# Antibody Fv design against a Bacillota acyl carrier protein

Target, an acyl carrier protein from Bacillota: MNEVKEKIRQFLSRFFYSNDIQDDDNILEMDTVNSLFTMQLLMFLESEFKFQVSNEDIDLENFKSINAIVNYLRKKGVS

Starting Fv, numbered sequentially along each chain: VH: EVKLQESGGGLVQPGGSLKLSCATSGFTIRKYDMYWVRQTPEKRLEWVAYIIMLGDRTYYPDTVKGRFTISRDNAKNTLYLQMSRLKSEDTAMYYCARQSVTSGMTYWGQGTTVTVSS VL: DIVLTQSPSSLSASLGDTITITCHASQNDNSFLSWYQQKPGNIPKLLIYKASTLQTGVPSRFSGSGSGTGFTLTISSLQPEDIATYYCQQLGSNSVTFGGGTKLEIK

Here is the predicted structure of the unmutated complex.
Amino acid sequence: MNEVKEKIRQFLSRFFYSNDIQDDDNILEMDTVNSLFTMQLLMFLESEFKFQVSNEDIDLENFKSINAIVNYLRKKGVS
Amino acid sequence: EVKLQESGGGLVQPGGSLKLSCATSGFTIRKYDMYWVRQTPEKRLEWVAYIIMLGDRTYYPDTVKGRFTISRDNAKNTLYLQMSRLKSEDTAMYYCARQSVTSGMTYWGQGTTVTVSS
Amino acid sequence: DIVLTQSPSSLSASLGDTITITCHASQNDNSFLSWYQQKPGNIPKLLIYKASTLQTGVPSRFSGSGSGTGFTLTISSLQPEDIATYYCQQLGSNSVTFGGGTKLEIK
Repeated sequence: MNEVKEKIRQFLSRFFYSNDIQDDDNILEMDTVNSLFTMQLLMFLESEFKFQVSNEDIDLENFKSINAIVNYLRKKGVS
Repeated sequence: EVKLQESGGGLVQPGGSLKLSCATSGFTIRKYDMYWVRQTPEKRLEWVAYIIMLGDRTYYPDTVKGRFTISRDNAKNTLYLQMSRLKSEDTAMYYCARQSVTSGMTYWGQGTTVTVSS
Repeated sequence: DIVLTQSPSSLSASLGDTITITCHASQNDNSFLSWYQQKPGNIPKLLIYKASTLQTGVPSRFSGSGSGTGFTLTISSLQPEDIATYYCQQLGSNSVTFGGGTKLEIK
């Protein structure tokens, strides 16, 4: 789980001055987030953790924070 | 099922104003980047406004900046385009469109026609 | 703002031909270029996104390629239902840009 969070933080550092993002902060409601960022996040998760997210069933609550992403990955069988 | 339907188009004189509506159903409008795209009589597609997902920031090309305002009412699942100081070159079919977070603009309305003519 | 230069502006081809349409972006902004098809009387339809990924339900005779500033749509084995205008589109951080369009006719 710490390794998973570390990979997510490394991705986020490309978009934010990232030392201030807490595990429960809502990253999708930050002013700079749009469809481009969200598409890049989902592509990163699919590639890094070897699973697929379908367009029809995306629930953004699953991706709104580091903790939310970790919980989503656990449900998909990714550690 | 996702649906988008524009309304509010019509004939208007140069210098006039018009407010377009896009009624949506089958999704939560706040969760998506939403766009107004127009198609001119010459069949060119032109983006004219967008409002970001999960926030209120809006963006416009220089051709309409200061004259057009996009907004959305999340409680009504409705997107708006307020147009003012209309010019003949604003004559077009106006579409609302939803940007997918995994692909592209997969959902478009049927459009509403705006004609700016003396 | 990114300028997308799409060529040719019109194209006439025979059934069964393979044709290409090009799209040049003025800046290397990202790889999120899309292609849309608009048949006469219809709304635009997404064909290809992320330069080369086929949208669900689109026939495999359509393909996209390219990265950076140069992109190509290829239609092989041209069919009568491919009569349409085709547009490239680039998704940027603060803007969306469409190419000028390519009107395809079957002679």

All structures and binding outcomes here are computational predictions, not assay results.

## Step 1. Heavy-chain Q99F/S100D/V101Y

The heavy-chain Q99F/S100D/V101Y variant was predicted to bind more tightly than the starting Fv and became the working design. In CDR-H3, F99 kept the glutamine's contact with target S35 and added M39, while Y101 added target L42 to the valine's T38 and I58. D100 had no consistent partner. The rings probably covered more of this largely nonpolar helix face, although the pose also shifted and rearranged the hydrogen bonds around target N34 and S35.

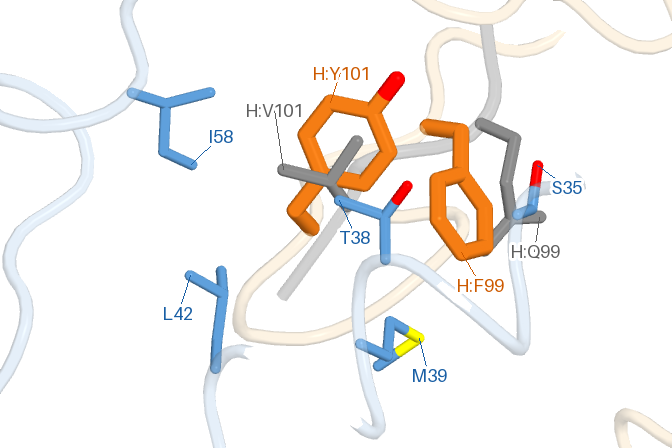
Heavy-chain V101Y and Q99F near target S35, M39 and L42, with old side chains gray, new ones orange and target residues blue. In every panel, a dashed line is a polar contact in that particular model; the text goes by what most predictions agree on, which may be fewer bonds.

## Step 2. Heavy-chain Y101T/T102Y and light-chain L91F

In our computational screen, heavy-chain Y101T/T102Y with light-chain L91F weakened binding and was not kept. Heavy-chain Y102 reached target L42 and hydrogen-bonded to E46, but heavy-chain T101 lost target I58. In CDR-L3, F91 only grazed target L36, whereas leucine had rested against both S35 and L36. The lost packing may have outweighed the new bond.

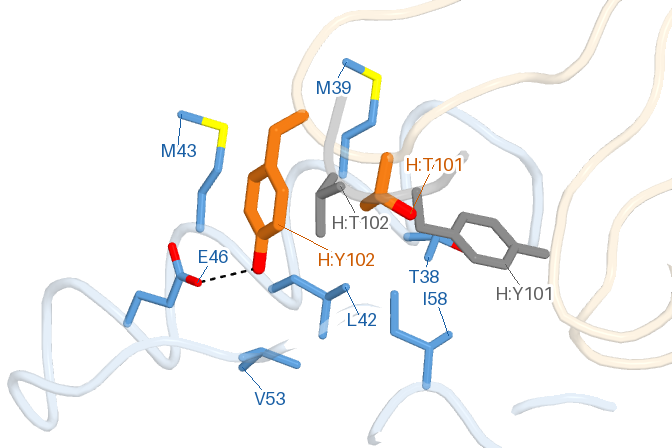
Heavy-chain Y101T and T102Y near target L42, E46 and I58.

## Step 3. Heavy-chain L54F/T102I

The computed verdict on heavy-chain L54F/T102I was stabilizing for binding, and both substitutions entered the working design. In CDR-H2, F54 met the same target residues as leucine, L28 and L60, perhaps covering them more fully with its broad ring. At heavy-chain 102, threonine had only brushed target M39, while isoleucine lay against target S54. Either substitution could have supplied the gain.

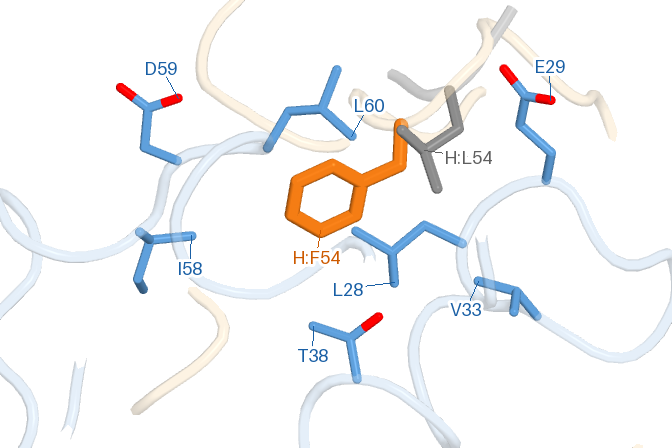
Heavy-chain L54F near target L28 and L60.

## Step 4. Heavy-chain Y59A/D100S

In silico, the affinity of the heavy-chain Y59A/D100S variant declined, so the working design stood. Y59 in CDR-H2 had hydrogen-bonded to the backbone of target V33 and leaned against N34, and alanine was too short to do either. S100 gave up only a faint contact with target M39. Heavy-chain F99 and Y101 also lost target S35 and I58, respectively. Removing the tyrosine seemed the likelier cause.

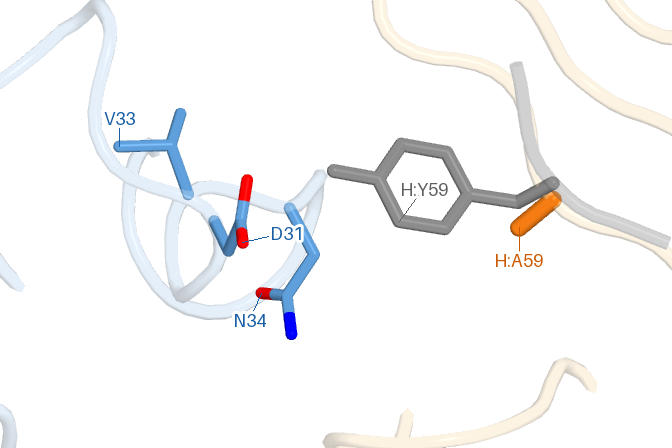
Heavy-chain Y59A near target V33 and N34.

## Step 5. Heavy-chain Y50D/F54L

The heavy-chain Y50D/F54L variant was predicted to bind less tightly than the working design and was dropped. Aspartate at 50 scarcely reached target S35, which the tyrosine had covered, and it brought a negative charge toward an already acidic target. Leucine at 54 held target L28 but lost L60. Both CDR-H2 positions thus gave up packing along with their rings.

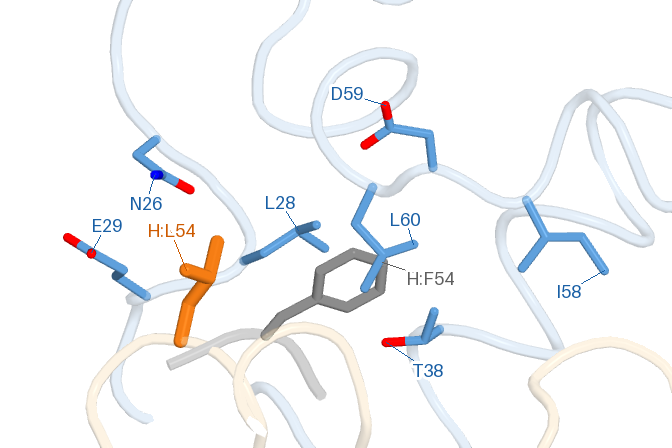
Heavy-chain F54L near target L28 and L60.

## Step 6. Heavy-chain F99H/Y101V/I102Q

Heavy-chain F99H/Y101V/I102Q was predicted to weaken binding and was set aside. H99 kept target M39 but lost S35, while V101 still met the tyrosine's partners, target T38, M39, L42 and I58. Q102 left target S54, touched I58 and hydrogen-bonded to E46 and the backbone of V53. Those bonds may not have repaid the cost of putting more polar or smaller side chains on a hydrophobic surface.

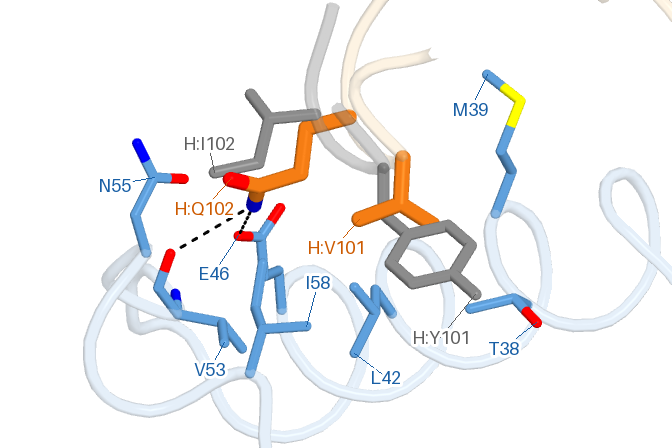
Heavy-chain Y101V and I102Q near target L42, E46, V53 and I58.

## Step 7. Heavy-chain Y50T/I52N

Heavy-chain Y50T/I52N was computed to be strongly destabilizing for binding and was not carried forward. Y50 had covered target S35, and I52 had sat against target V33 and N34. The variant could not be placed reliably on the target, so its contacts were unknown. Small polar side chains plausibly gave this target segment too little support from CDR-H2.

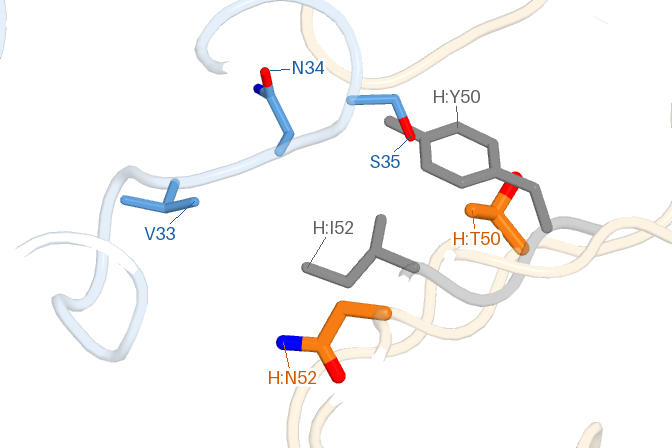
Heavy-chain I52N and Y50T near target V33, N34 and S35.

## Step 8. Heavy-chain Y50F/F54G

The modelled affinity of the heavy-chain Y50F/F54G variant fell sharply, leaving the working design unchanged. Glycine had no side chain to lay against target L28 and L60. F50, lacking only the hydroxyl, no longer held target S35, and heavy-chain I52 lost target V33. Emptying position 54 was the more drastic change, but its effect was not isolated.

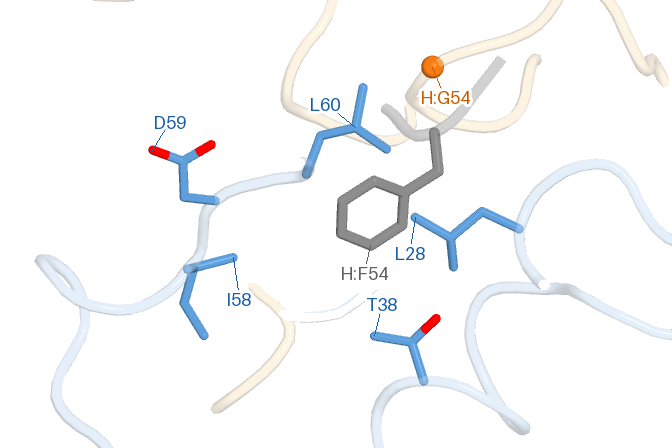
Heavy-chain F54G near target L28 and L60.

## Step 9. Heavy-chain Y101F and light-chain L91V

The variant pairing heavy-chain Y101F with light-chain L91V was predicted to bind far less tightly and was discarded. The tyrosine had spanned target T38, M39, L42 and I58, and the leucine had met target S35 and L36. No dependable pose emerged, and the earlier contacts did not explain so large a loss from removing one hydroxyl and shortening one side chain.

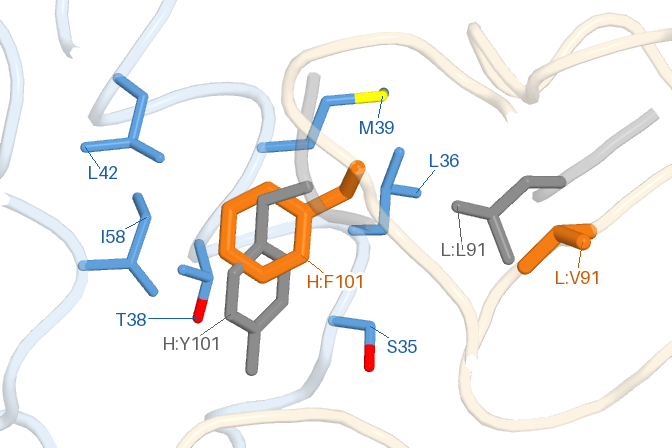
Heavy-chain Y101F and light-chain L91V near target S35, L36, T38 and L42.

## Step 10. Heavy-chain M53S and light-chain S93G

In the computational screen, heavy-chain M53S with light-chain S93G strengthened binding, and this variant became the working design. Heavy-chain 53 merely swapped a glancing contact with target I58 for one with L60. In CDR-L3, glycine preserved the backbone hydrogen bond to target N34, which needed no side chain.

The gains lay elsewhere: heavy-chain F54 added target E29 and K64, and heavy-chain Y101 added target L60, although light-chain L91 lost target S35. Trimming side chains may have let the aromatic rings settle closer.

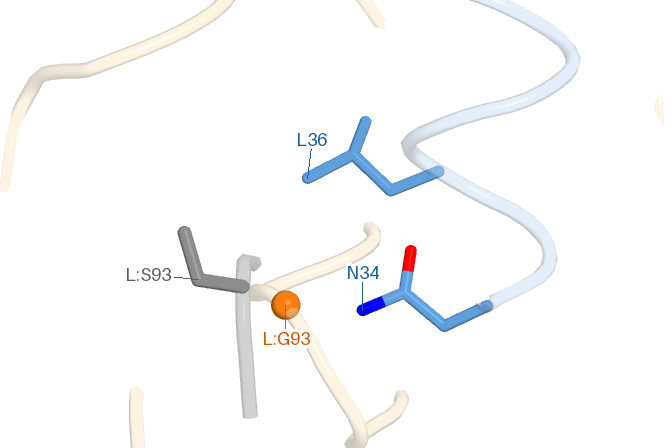
Light-chain S93G near target N34 and L36.

## Step 11. Heavy-chain F99N/I102V

The computed verdict on heavy-chain F99N/I102V was strongly destabilizing for binding, and neither substitution was kept. N99 lost target M39 and hardly reached S35. In the working design, I102 by then lay against target L42, V53, N55 and I58, of which valine retained only V53. Heavy-chain F54 also lost target K64. Reduced nonpolar coverage by CDR-H3 probably accounted for the drop.

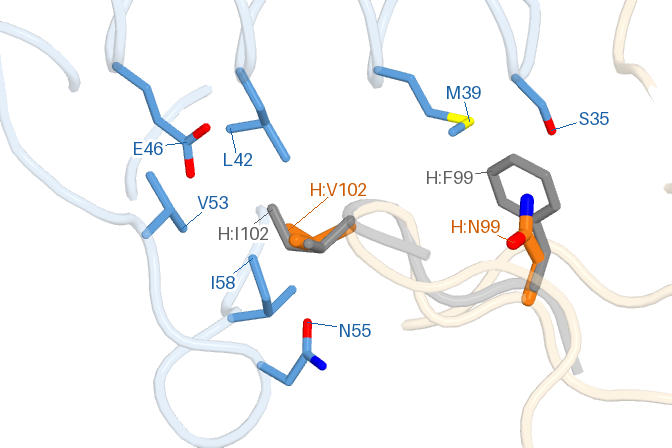
Heavy-chain I102V and F99N near target S35, M39, L42 and V53.

## Step 12. Heavy-chain D100S/I102L

In silico, the heavy-chain D100S/I102L variant's affinity declined steeply, so the working design stayed. Serine lost the aspartate's contact with target N55. L102 kept target V53, N55 and I58 but exchanged L42 for S54. Isoleucine's branching may have fitted better here, or D100 may have helped shape the loop, but these modest contact changes did not fully explain the loss.

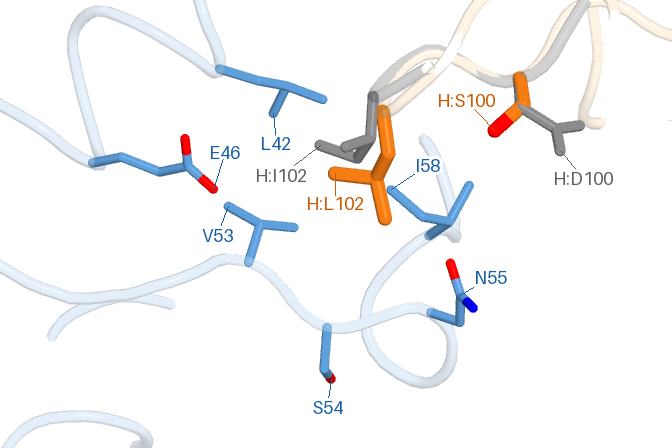
Heavy-chain I102L and D100S near target L42, S54 and N55.

## Step 13. Heavy-chain I52L/R57K/S103T

The heavy-chain I52L/R57K/S103T variant was predicted to bind about as tightly as the working design and was not adopted. L52 preserved the contacts with target V33 and N34. K57 stayed against target D31 and hydrogen-bonded to its backbone, replacing arginine's bonds to the backbone of E29, M30 and V33. T103 remained peripheral. Heavy-chain Y50 lost target S35 and I102 lost target L42, yet the conservative set appeared to be tolerated.

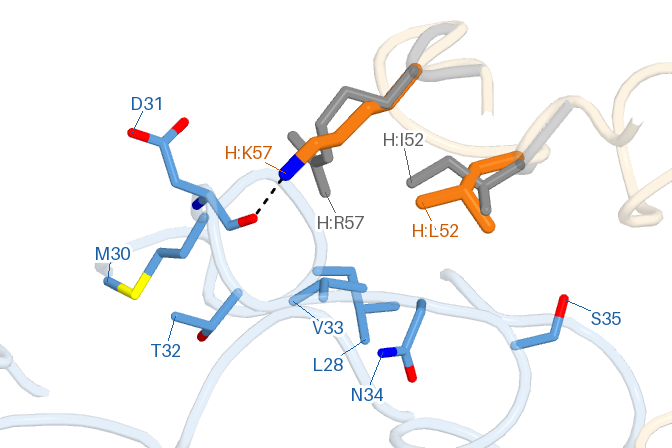
Heavy-chain R57K and I52L near target D31, V33 and N34.

## Step 14. Heavy-chain Y101V/S103P and light-chain F32T

Heavy-chain Y101V/S103P with light-chain F32T was predicted to weaken binding greatly and was dropped. No trustworthy pose was obtained. F32 in CDR-L1 had covered target L36, M39, Q40 and M43, a patch probably too broad for threonine. Heavy-chain Y101 had met target T38, I58 and L60. Since valine there had still allowed a pose in step 6, losing F32 or distorting CDR-H3 with proline may have contributed.

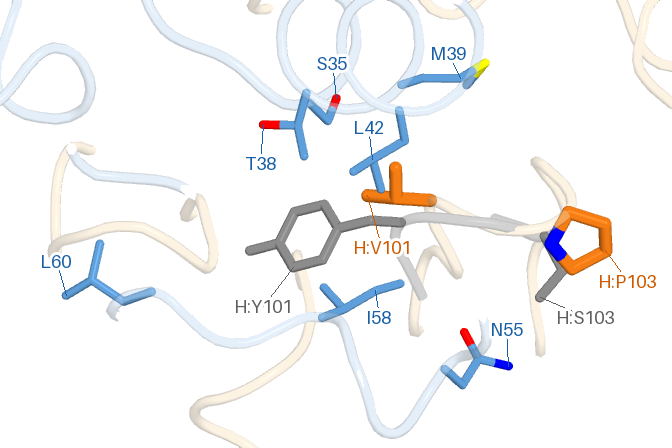
Heavy-chain Y101V and S103P near target T38, M39, I58 and L60.

## Step 15. Heavy-chain F99D/S103D

Heavy-chain F99D/S103D was computed to be strongly destabilizing for binding and was not kept. F99 had rested against target S35 and M39, while S103 had only skimmed target M39 and N55. The variant's binding mode could not be resolved. Two added carboxylates beside a methionine would likely be costly to bury, and the acidic target may also have repelled them.

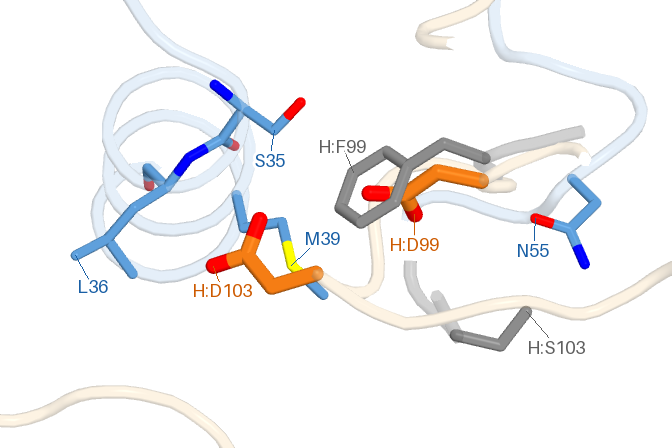
Heavy-chain S103D and F99D laid onto the working design's pose, near target S35, M39 and N55.

## Final design

The best design came from step 10 and carried heavy-chain M53S/L54F/Q99F/S100D/V101Y/T102I and light-chain S93G. It was predicted to bind far better than the starting Fv, with moderate confidence in the modelled interface.

Final Fv: VH: EVKLQESGGGLVQPGGSLKLSCATSGFTIRKYDMYWVRQTPEKRLEWVAYIISFGDRTYYPDTVKGRFTISRDNAKNTLYLQMSRLKSEDTAMYYCARFDYISGMTYWGQGTTVTVSS VL: DIVLTQSPSSLSASLGDTITITCHASQNDNSFLSWYQQKPGNIPKLLIYKASTLQTGVPSRFSGSGSGTGFTLTISSLQPEDIATYYCQQLGGNSVTFGGGTKLEIK

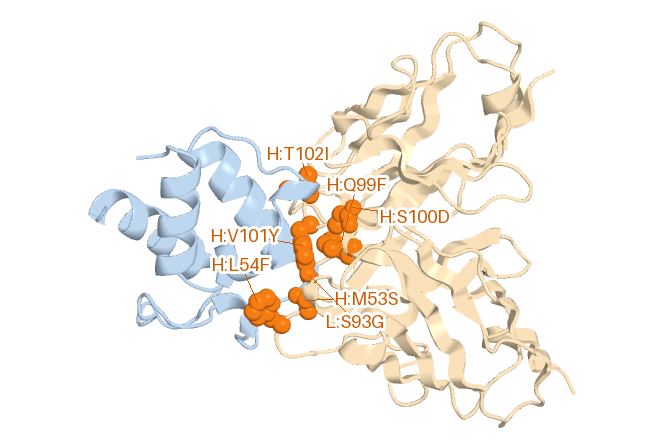
The final complex, with the target pale blue, the binder pale orange and side chains that differ from the start as orange spheres.

## What the predictions favored

Substitutions were always tested in groups, so preferences at single positions remained inferences. The predictions favored broad hydrophobic coverage of the target's helices. Aromatic side chains suited heavy-chain 99 (target S35 and M39), heavy-chain 101 (target T38, I58 and L60), heavy-chain 54 (target L28 and L60) and light-chain 32 (target L36, M39, Q40 and M43). Isoleucine suited heavy-chain 102, against target L42, V53 and I58, and leucine suited light-chain 91, against target L36.

Target residues 29 to 35 called for hydrogen-bonding partners, supplied by heavy-chain D33, Y35, R57 and Y59 and by light-chain N94 and the backbone of G93. Heavy-chain Y50 and an aliphatic residue at 52 added packing there. Small residues were favored as a pair at heavy-chain 53 and light-chain 93. Light-chain K50 formed a salt bridge with target E46, though it was never varied.

The predictions argued against shrinking the aromatic residues, putting polar or acidic side chains at heavy-chain 99, and trading hydrophobic coverage for hydrogen bonds to target E46. Even conservative swaps warranted care, since heavy-chain Y101F, I102V, I102L and D100S and light-chain L91V each appeared in a variant predicted to bind far more weakly.